Substitutions in a nanobody against an SCP-2 sterol transfer family protein

How can a binder cover a surface that is partly greasy, partly polar and partly charged? This largely helical site, on an SCP-2 sterol transfer family protein from a Gammaproteobacteria bacterium, sets aromatic and aliphatic side chains among hydroxyls and charges. Burying the nonpolar groups is generally favorable, but polar groups stripped of water need new partners.

Target sequence: MLNLFGNDWMSKYKDEWNKDPYLAKKLNEIKFTSTIGYGFPDEPRPRACIVIKNGYVVEAGNYTGQPLNWDLRAKQTHWEEWINREVSSTGLGLAWSTGKLKFIKGDYKEMIKSPAMSSPFIKSFSAMSRIS

Starting nanobody: QVQLVESGGGLVQTGDSLRLSCAASGRTSDIFLLGWFRQAPGKERELVAAIIVIWGSTYYADFAKGRFTISRDNAKNMLYLRMSSLKPEDTAVYYCAAVTGRREDRGTEPYHYWGQGTQVTVSS

Here is the predicted structure of the unmutated complex.
């Protein structure tokens, strides 16, 4: 099993993201360009990030100081729970509202108001579940 | 700021039904989640049921499935919990809760509002 958010894991995540027409292709339709960090609570920086250009991940791996638009933190057990059991929109909403999924950067409440973003956001967790 | 006032608690017998009510007032347009929590003596507060407002979807804790029903009246800003087939282990203080997003820079953390709670006691 690959280490969560390690370079090899992130490389596979990039592949799963880019081949998913309900994730990369949908975000391409709105030319979504952003940088997303992933990590754990109580650490000063995320462990890893992806760089997205027009919906597709063009860079994925260790966080080395890239400017972030989003910075997502949760305990490893919570990440594993969502990856292993595929999280629903209700499950993510509950995770945010109870503090299990933290947005150090980015506004979850504003993101879910846009169907063009909220659906691919959920799919990004589905892409994680396909890595193993 | 959101104010929550619970009502409908009381002493009932095993097998009875009871409906709790929660009146929400104040800045209710920013509410993301409305829910019921409970705290029994010597135990931590636990989620019973919730509604995610934007989707209208509901969540129930395992102990509540099939026995409890959460519902909402948006026009009256009321949240309800209908509890049936009550058991002594359901004895607790029941709290209405609202979760909002606070806006700070570009990140938002949830903020919880709580009512004062209403006691439900289920006798054997």
């Amino acid at each position: 099993m690959l280490n969560l958010f390690g370079n090899d894991w992130m490389s596979k995540y990039k592949d799963e993201w880019n081949k998913d027409p309900y994730l990369a292709k949908k975000l391409n339709e709105i030319k979504f360009t952003s940088t997303i960090g992933y990590g754990f609570p109580d650490e000063p920086r995320p462990r890893a990030c992806i760089v997205i250009k027009n919906g597709y991940v063009v860079e994925a791996g260790n966080y080395t100081g890239q400017p972030l638009n989003w910075d997502l933190r949760a305990k490893q057990t919570h990440w594993e729970e969502w990856i292993n059991r595929e999280v629903s929109s209700t499950g993510l909403g509950l995770a945010w509202s109870t503090g299990k999924l933290k947005f150090i950067k980015g506004d979850y409440k504003e993101m879910i108001k846009s169907p063009a973003m909220s659906s691919p956001f959920i799919k990004s967790f589905s892409a994680m579940s396909r890595i193993s | 700021q959101v104010q929550l006032v619970e009502s409908g608690g009381g002493l009932v017998q095993t097998g009875d039904s009871l409906r709790l009510s929660c009146a929400a007032s104040g800045r209710t347009s920013d509410i993301f989640l409305l829910g019921w929590f409970r705290q029994a003596p010597g135990k931590e507060r636990e989620l019973v049921a919730a509604i995610i407002v934007i989707w209208g979807s509901t969540y129930y804790a395992d102990f509540a499935k099939g026995r409890f029903t959460i519902s909402r009246d948006n026009a009256k800003n009321m949240l309800y919990l209908r509890m049936s087939s009550l058991k002594p282990e359901d004895t607790a203080v029941y709290y209405c809760a609202a979760v909002t997003g606070r806006r700070e820079d570009r990140g938002t953390e949830p903020y919880h509002y709580w009512g004062q709670g209403t006691q439900v006691t289920v006798s054997s």

All structures and effects described here were computed, not measured in experiments. Numbering runs sequentially along each chain rather than by an antibody scheme, and every substitution is in the binder.

Step 1 introduced E104T, Y111K and H112R in CDR3, the third binding loop. Only H112 had a steady contact, a hydrogen bond to the backbone of target S97. The substitutions were predicted to make a much tighter binder than the start, and were carried forward. R112 kept that bond, while T104 and K111 made no steady contact. Elsewhere, binder F32 gained target K109, binder I54 left target I112, and binder T108 lost a backbone hydrogen bond to target W96. These shifts did not readily explain the gain.

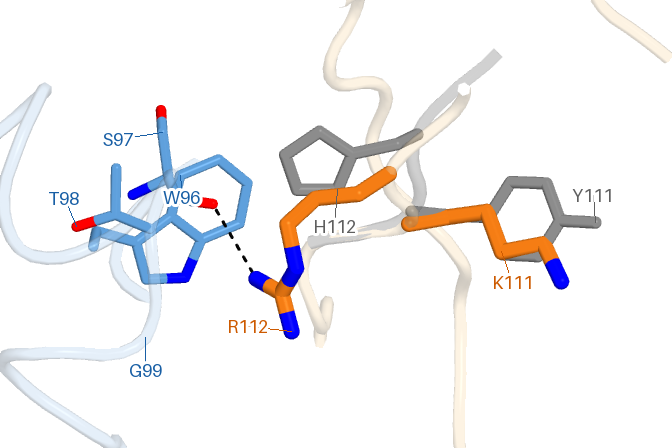
H112R and Y111K near target W96, S97, T98 and G99, with old side chains gray, new ones orange and target residues blue. Dashes in these pictures mark polar contacts in a single prediction; the text follows the consensus of the predictions, so the two can differ.

Step 2 tried W55K, T108D and E109F. W55 had rested against target S89 and I112, T108 had hydrogen-bonded to target D107 and touched K109, and E109 had grazed target W96. Predicted affinity fell far below that of the best design so far. K55 made only faint contact, F109 met target I104, and D108 formed a salt bridge with target K109 but lay near target D107. Repulsion between the aspartates and lost tryptophan packing may have outweighed the gains.

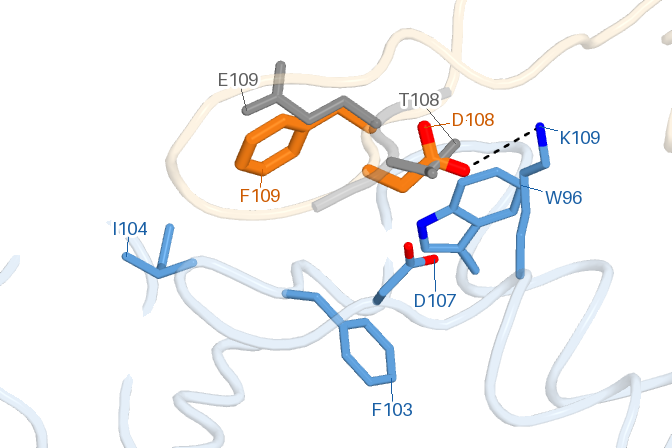
T108D and E109F beside target W96, F103, I104, D107 and K109.

Step 3 combined F32W, G101E and R106K. F32, in CDR1, had nestled against target G93, W96, K109 and I112, whereas the other two touched the target only lightly. The changes rendered the binder far less potent in the prediction. No reliable bound arrangement emerged, so crowding by the larger tryptophan was only a possibility.

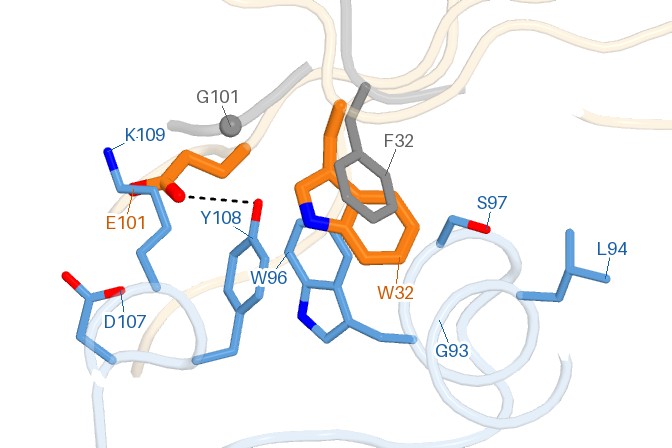
F32W and G101E with target residues including G93, W96 and K109.

Step 4 made E109W and P110Y. E109 had skimmed target W96, and P110 had sat against target W96 and S97. Engineered into the best design so far, the pair greatly loosened predicted binding. The variant could not be placed with confidence; perhaps the loop had lost a shape that proline supported.

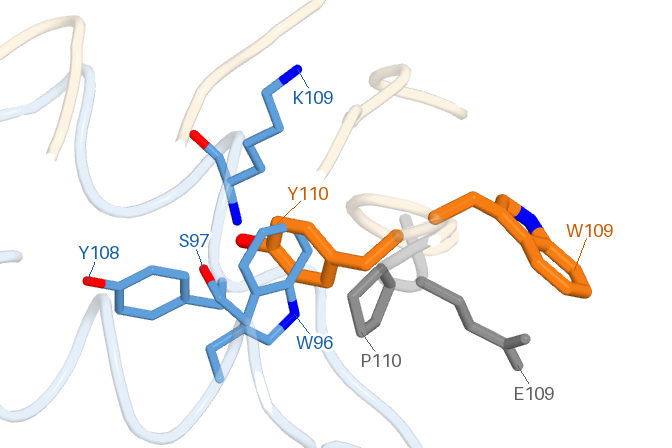
P110Y and E109W laid onto the earlier design's pose, near target W96, S97, Y108 and K109.

Step 5 paired S57R with P110A. S57, in CDR2, had hydrogen-bonded to target T90, and P110 had contacted target W96 and S97. With these substitutions, modelled binding appeared greatly diminished, and the binder's position was uncertain. Alanine is small, so any harm at position 110 was unlikely to be simple crowding, though S57R could also have been responsible.

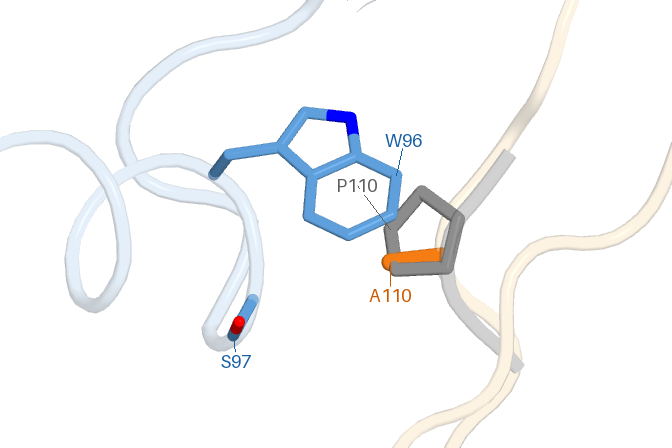
P110A beside target W96 and S97.

Step 6 tried T100R and P110T. T100 had only brushed target W96, which P110 covered along with target S97. The pair was expected to make a far looser binder than the best design so far. No dependable complex resulted, which was consistent with a role for the proline without isolating it.

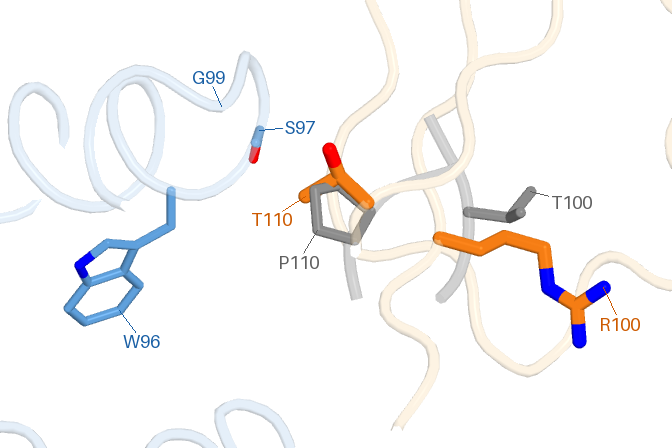
P110T and T100R near target W96, S97 and G99.

Step 7 introduced I52L, V99Y and T108V. I52 had lightly touched target T90, G93 and L94, V99 had leaned on target S97, and T108 had bonded to target D107. Predicted affinity went down sharply. L52 and Y99 gained packing, but V108 lay on target W96 without the bonds to D107, and binder F32 lost target G93 and I112. The extra nonpolar contact apparently could not repay those losses.

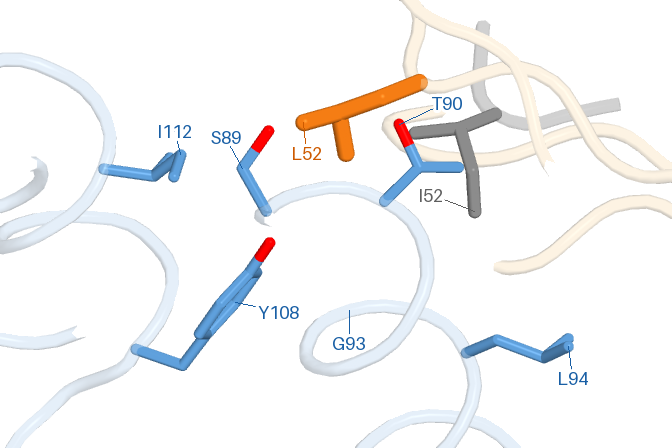
I52L among target S89, T90, G93, L94, Y108 and I112.

Step 8 made F32D, I52F and T108S. F32 had bridged target G93, W96, K109 and I112, I52 had made glancing contact near target G93, and T108 had held target D107. The substitutions rendered the modelled binder much less potent. D32 formed a salt bridge with target K109, F52 took over target G93 and I112, and S108 bonded to the target backbone at F103, G106 and Y108. A charge beside target W96 was probably a poor replacement for an aromatic ring.

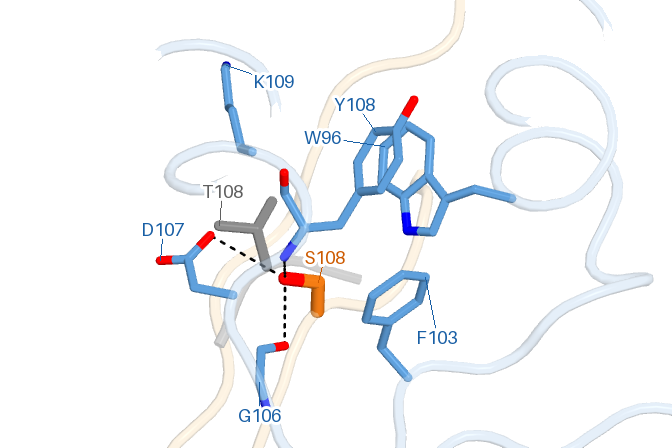
T108S with target W96, F103, G106, D107, Y108 and K109.

Step 9 combined V99T, R103T and R112I. V99 had rested on target S97, R112 had bonded to that residue's backbone, and R103 had grazed target D107 and E110. Built into the best design so far, they severely loosened predicted binding. No trustworthy pose was found. Isoleucine's side chain cannot donate a hydrogen bond, which may have contributed.

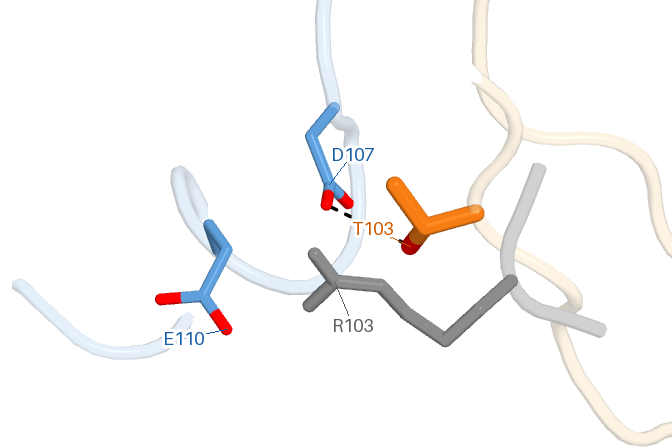
R103T near target D107 and E110.

Step 10 made I54R and T58V in CDR2. I54 had no steady contact by then, and T58 scarcely reached target T90. In their presence, computed binding appeared enhanced, and this variant became the best design so far. R54 lay against target I112 and hydrogen-bonded to its backbone, while V58 remained marginal. Arginine's long stem and hydrogen-donating tip offered the likelier explanation, although neither substitution was tested alone.

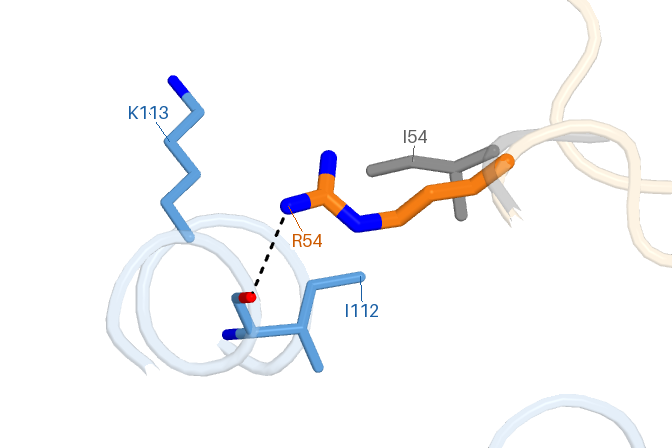
I54R beside target I112 and K113.

Step 11 tried R54E, G107R and T108R. R54 had held target I112, G107 had skimmed target D107, and T108 had bonded to that same aspartate. The set was predicted to make a much looser binder than the best design so far. Its placement was unreliable, but glutamate cannot donate arginine's hydrogen bond, and the added arginines may have been repelled by target K109.

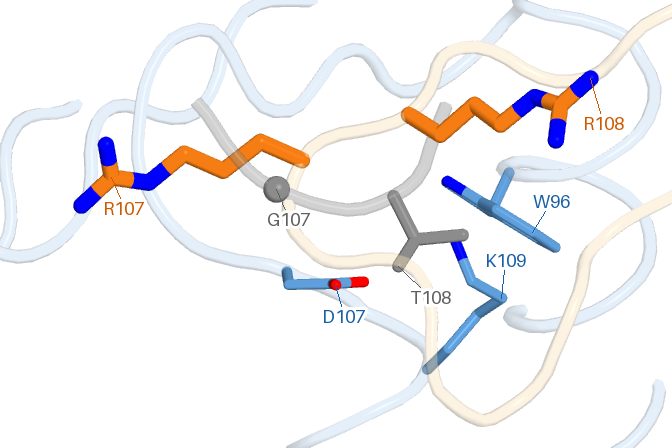
T108R and G107R near target W96, D107 and K109.

Step 12 paired G101L with R103W. G101 had brushed target W96, and R103 by then formed a salt bridge with target E110. Predicted affinity dropped steeply. L101 settled against target W96 and K109, but the bridge to E110 vanished and binder F32 lost target Y108 and I112. Either loss could have outweighed the new packing.

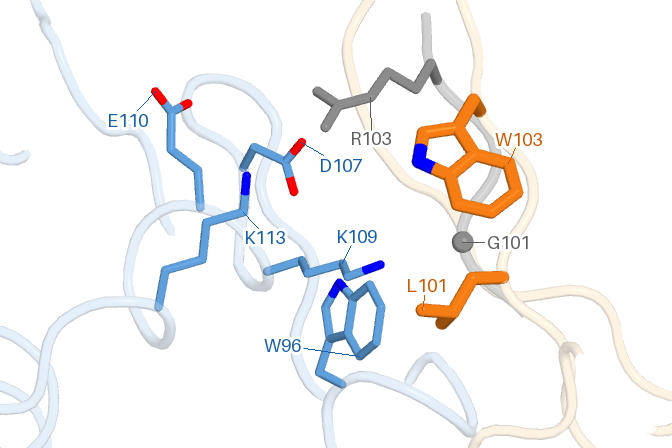
G101L and R103W with target W96, D107, K109, E110 and K113.

Step 13 introduced F32L, L33V and R106H. F32 had spanned target G93, W96, Y108, K109 and I112, L33 had covered target L94 and S97, and R106 had grazed target I104 and G106. The changes rendered the binder far less potent in the model. L32 retained only target W96, V33 retained only target S97, and H106 stayed peripheral. The smaller CDR1 side chains probably left the nonpolar patch poorly covered.

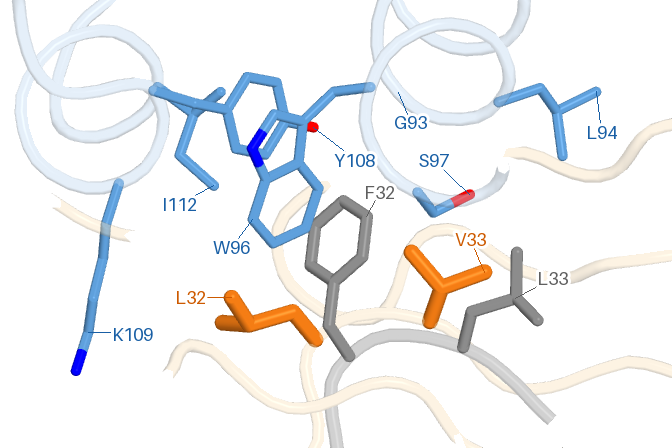
F32L and L33V against target G93, L94, W96, S97, Y108, K109 and I112.

Step 14 made Y59I and G107H. Y59 had leaned on target L94, and G107 had hardly touched target D107. Engineered into the best design so far, the pair roughly preserved predicted binding and was not carried forward. I59 contacted target T90 and L94, H107 met target D107, and binder F37 and R112 reached target T98, but binder R54 lost its hydrogen bond. Gains and losses may have cancelled.

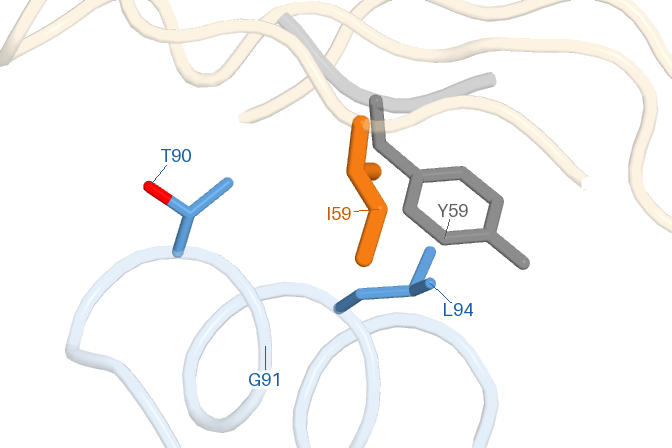
Y59I beside target T90, G91 and L94.

Step 15 tried E109M and P110K. E109 had been at the fringe of target W96, with P110 against target W96 and S97. With both changes present, modelled binding appeared much diminished. There was no confident structure to inspect, though losing proline's backbone constraint was again a plausible cause.

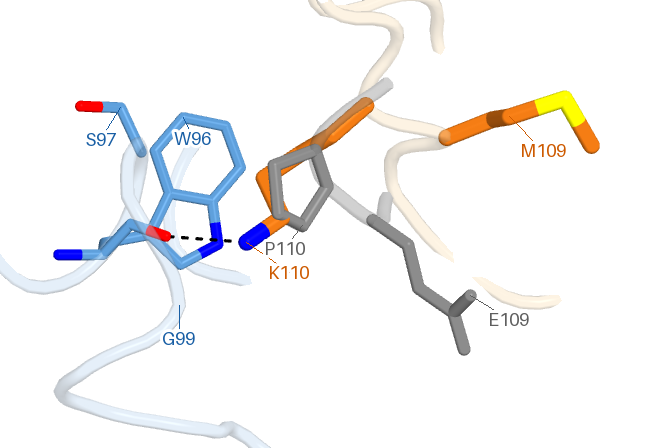
P110K and E109M near target W96, S97 and G99.

Step 16 combined L33Y, R54T and R103N. L33 had covered target L94 and S97, R54 had bonded to target I112, and R103 had paired with target E110. The substitutions were expected to make a far looser binder. The complex was poorly defined, but the shorter replacements for the arginines probably could not reach the same partners.

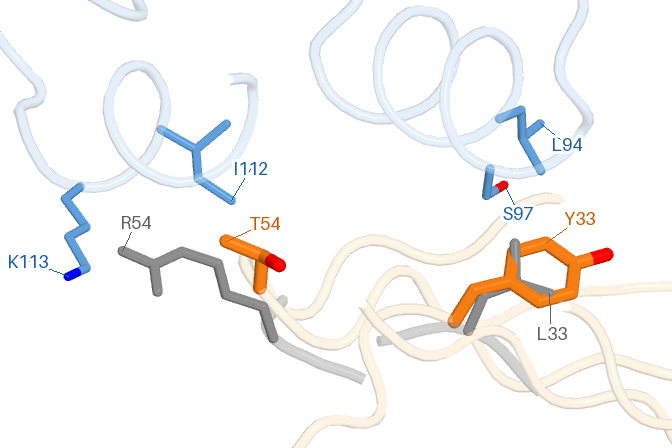
L33Y and R54T with target L94, S97, I112 and K113.

Step 17 introduced L33Y, Y59R and P110K. L33 and Y59 had shared target L94, while P110 lay on target W96 and S97. Predicted affinity went far down. No reliable pose remained, perhaps because neighboring packing contacts were disturbed together.

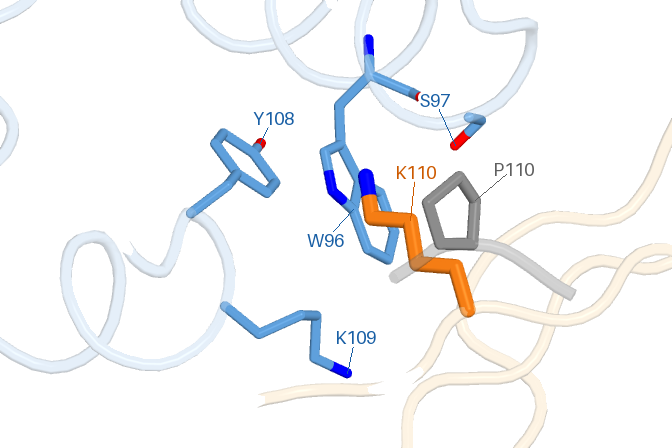
P110K laid onto the earlier design's pose, near target W96, S97, Y108 and K109.

Step 18 made Y59H, T108F and P110L. The old residues had engaged target L94, target D107 and K109, and target W96 and S97, respectively. Placed in the best design so far, the substitutions greatly loosened computed binding. The bound arrangement was uncertain; losing threonine's hydroxyl and proline's ring may both have mattered.

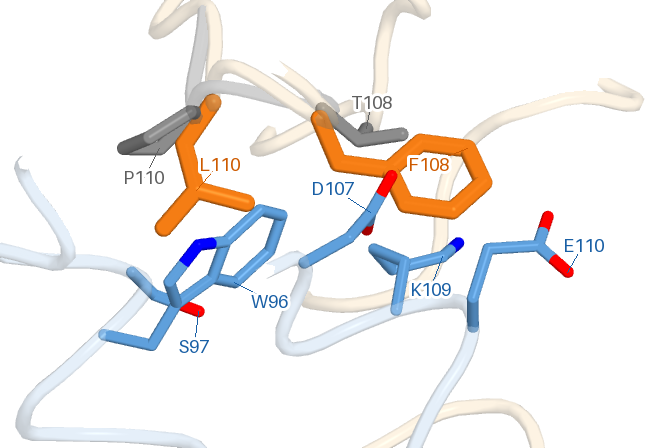
T108F and P110L laid onto the earlier design's pose, near target W96, S97, D107, K109 and E110.

The best design overall came from step 10. It carried I54R, T58V, E104T, Y111K and H112R, had a confidently modelled interface, and was predicted to bind far better than the start.

Final sequence: QVQLVESGGGLVQTGDSLRLSCAASGRTSDIFLLGWFRQAPGKERELVAAIIVRWGSVYYADFAKGRFTISRDNAKNMLYLRMSSLKPEDTAVYYCAAVTGRRTDRGTEPKRYWGQGTQVTVSS

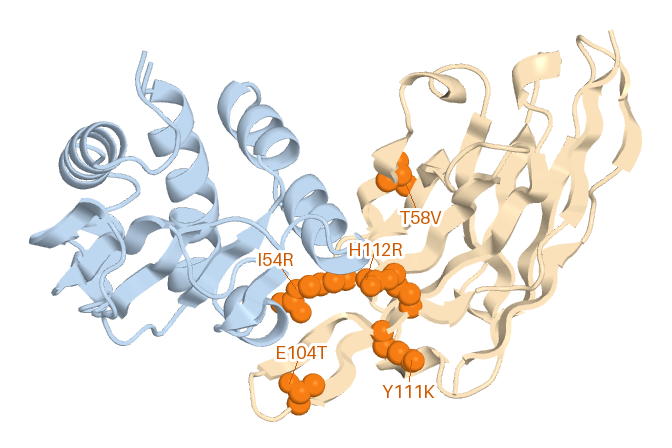
The whole final complex, with the target pale blue, the binder pale orange and side chains that differ from the start as orange spheres.

The predictions favored a closely fitted nonpolar center: binder F32 across target G93, W96, Y108, K109 and I112, and binder P110 against target W96 and S97. Binder L33, I52, W55, Y59 and V99 completed the packing, with isoleucine apparently tolerated at 59. Around this center they favored small hydroxyl side chains, binder S57 for target T90 and binder T108 for target D107. They also favored arginines at binder 54, 103 and 112, reaching the target's I112 backbone, E110 side chain and S97 backbone, respectively.

Because substitutions always came in groups, these preferences remained inferences. Still, every variant that replaced binder F32, L33, R103, T108 or P110 fared far worse. The predictions argued against disturbing those positions, against putting an acid beside target D107, and against adding bulk at the expense of existing hydrogen bonds, salt bridges or the phenylalanine's fit.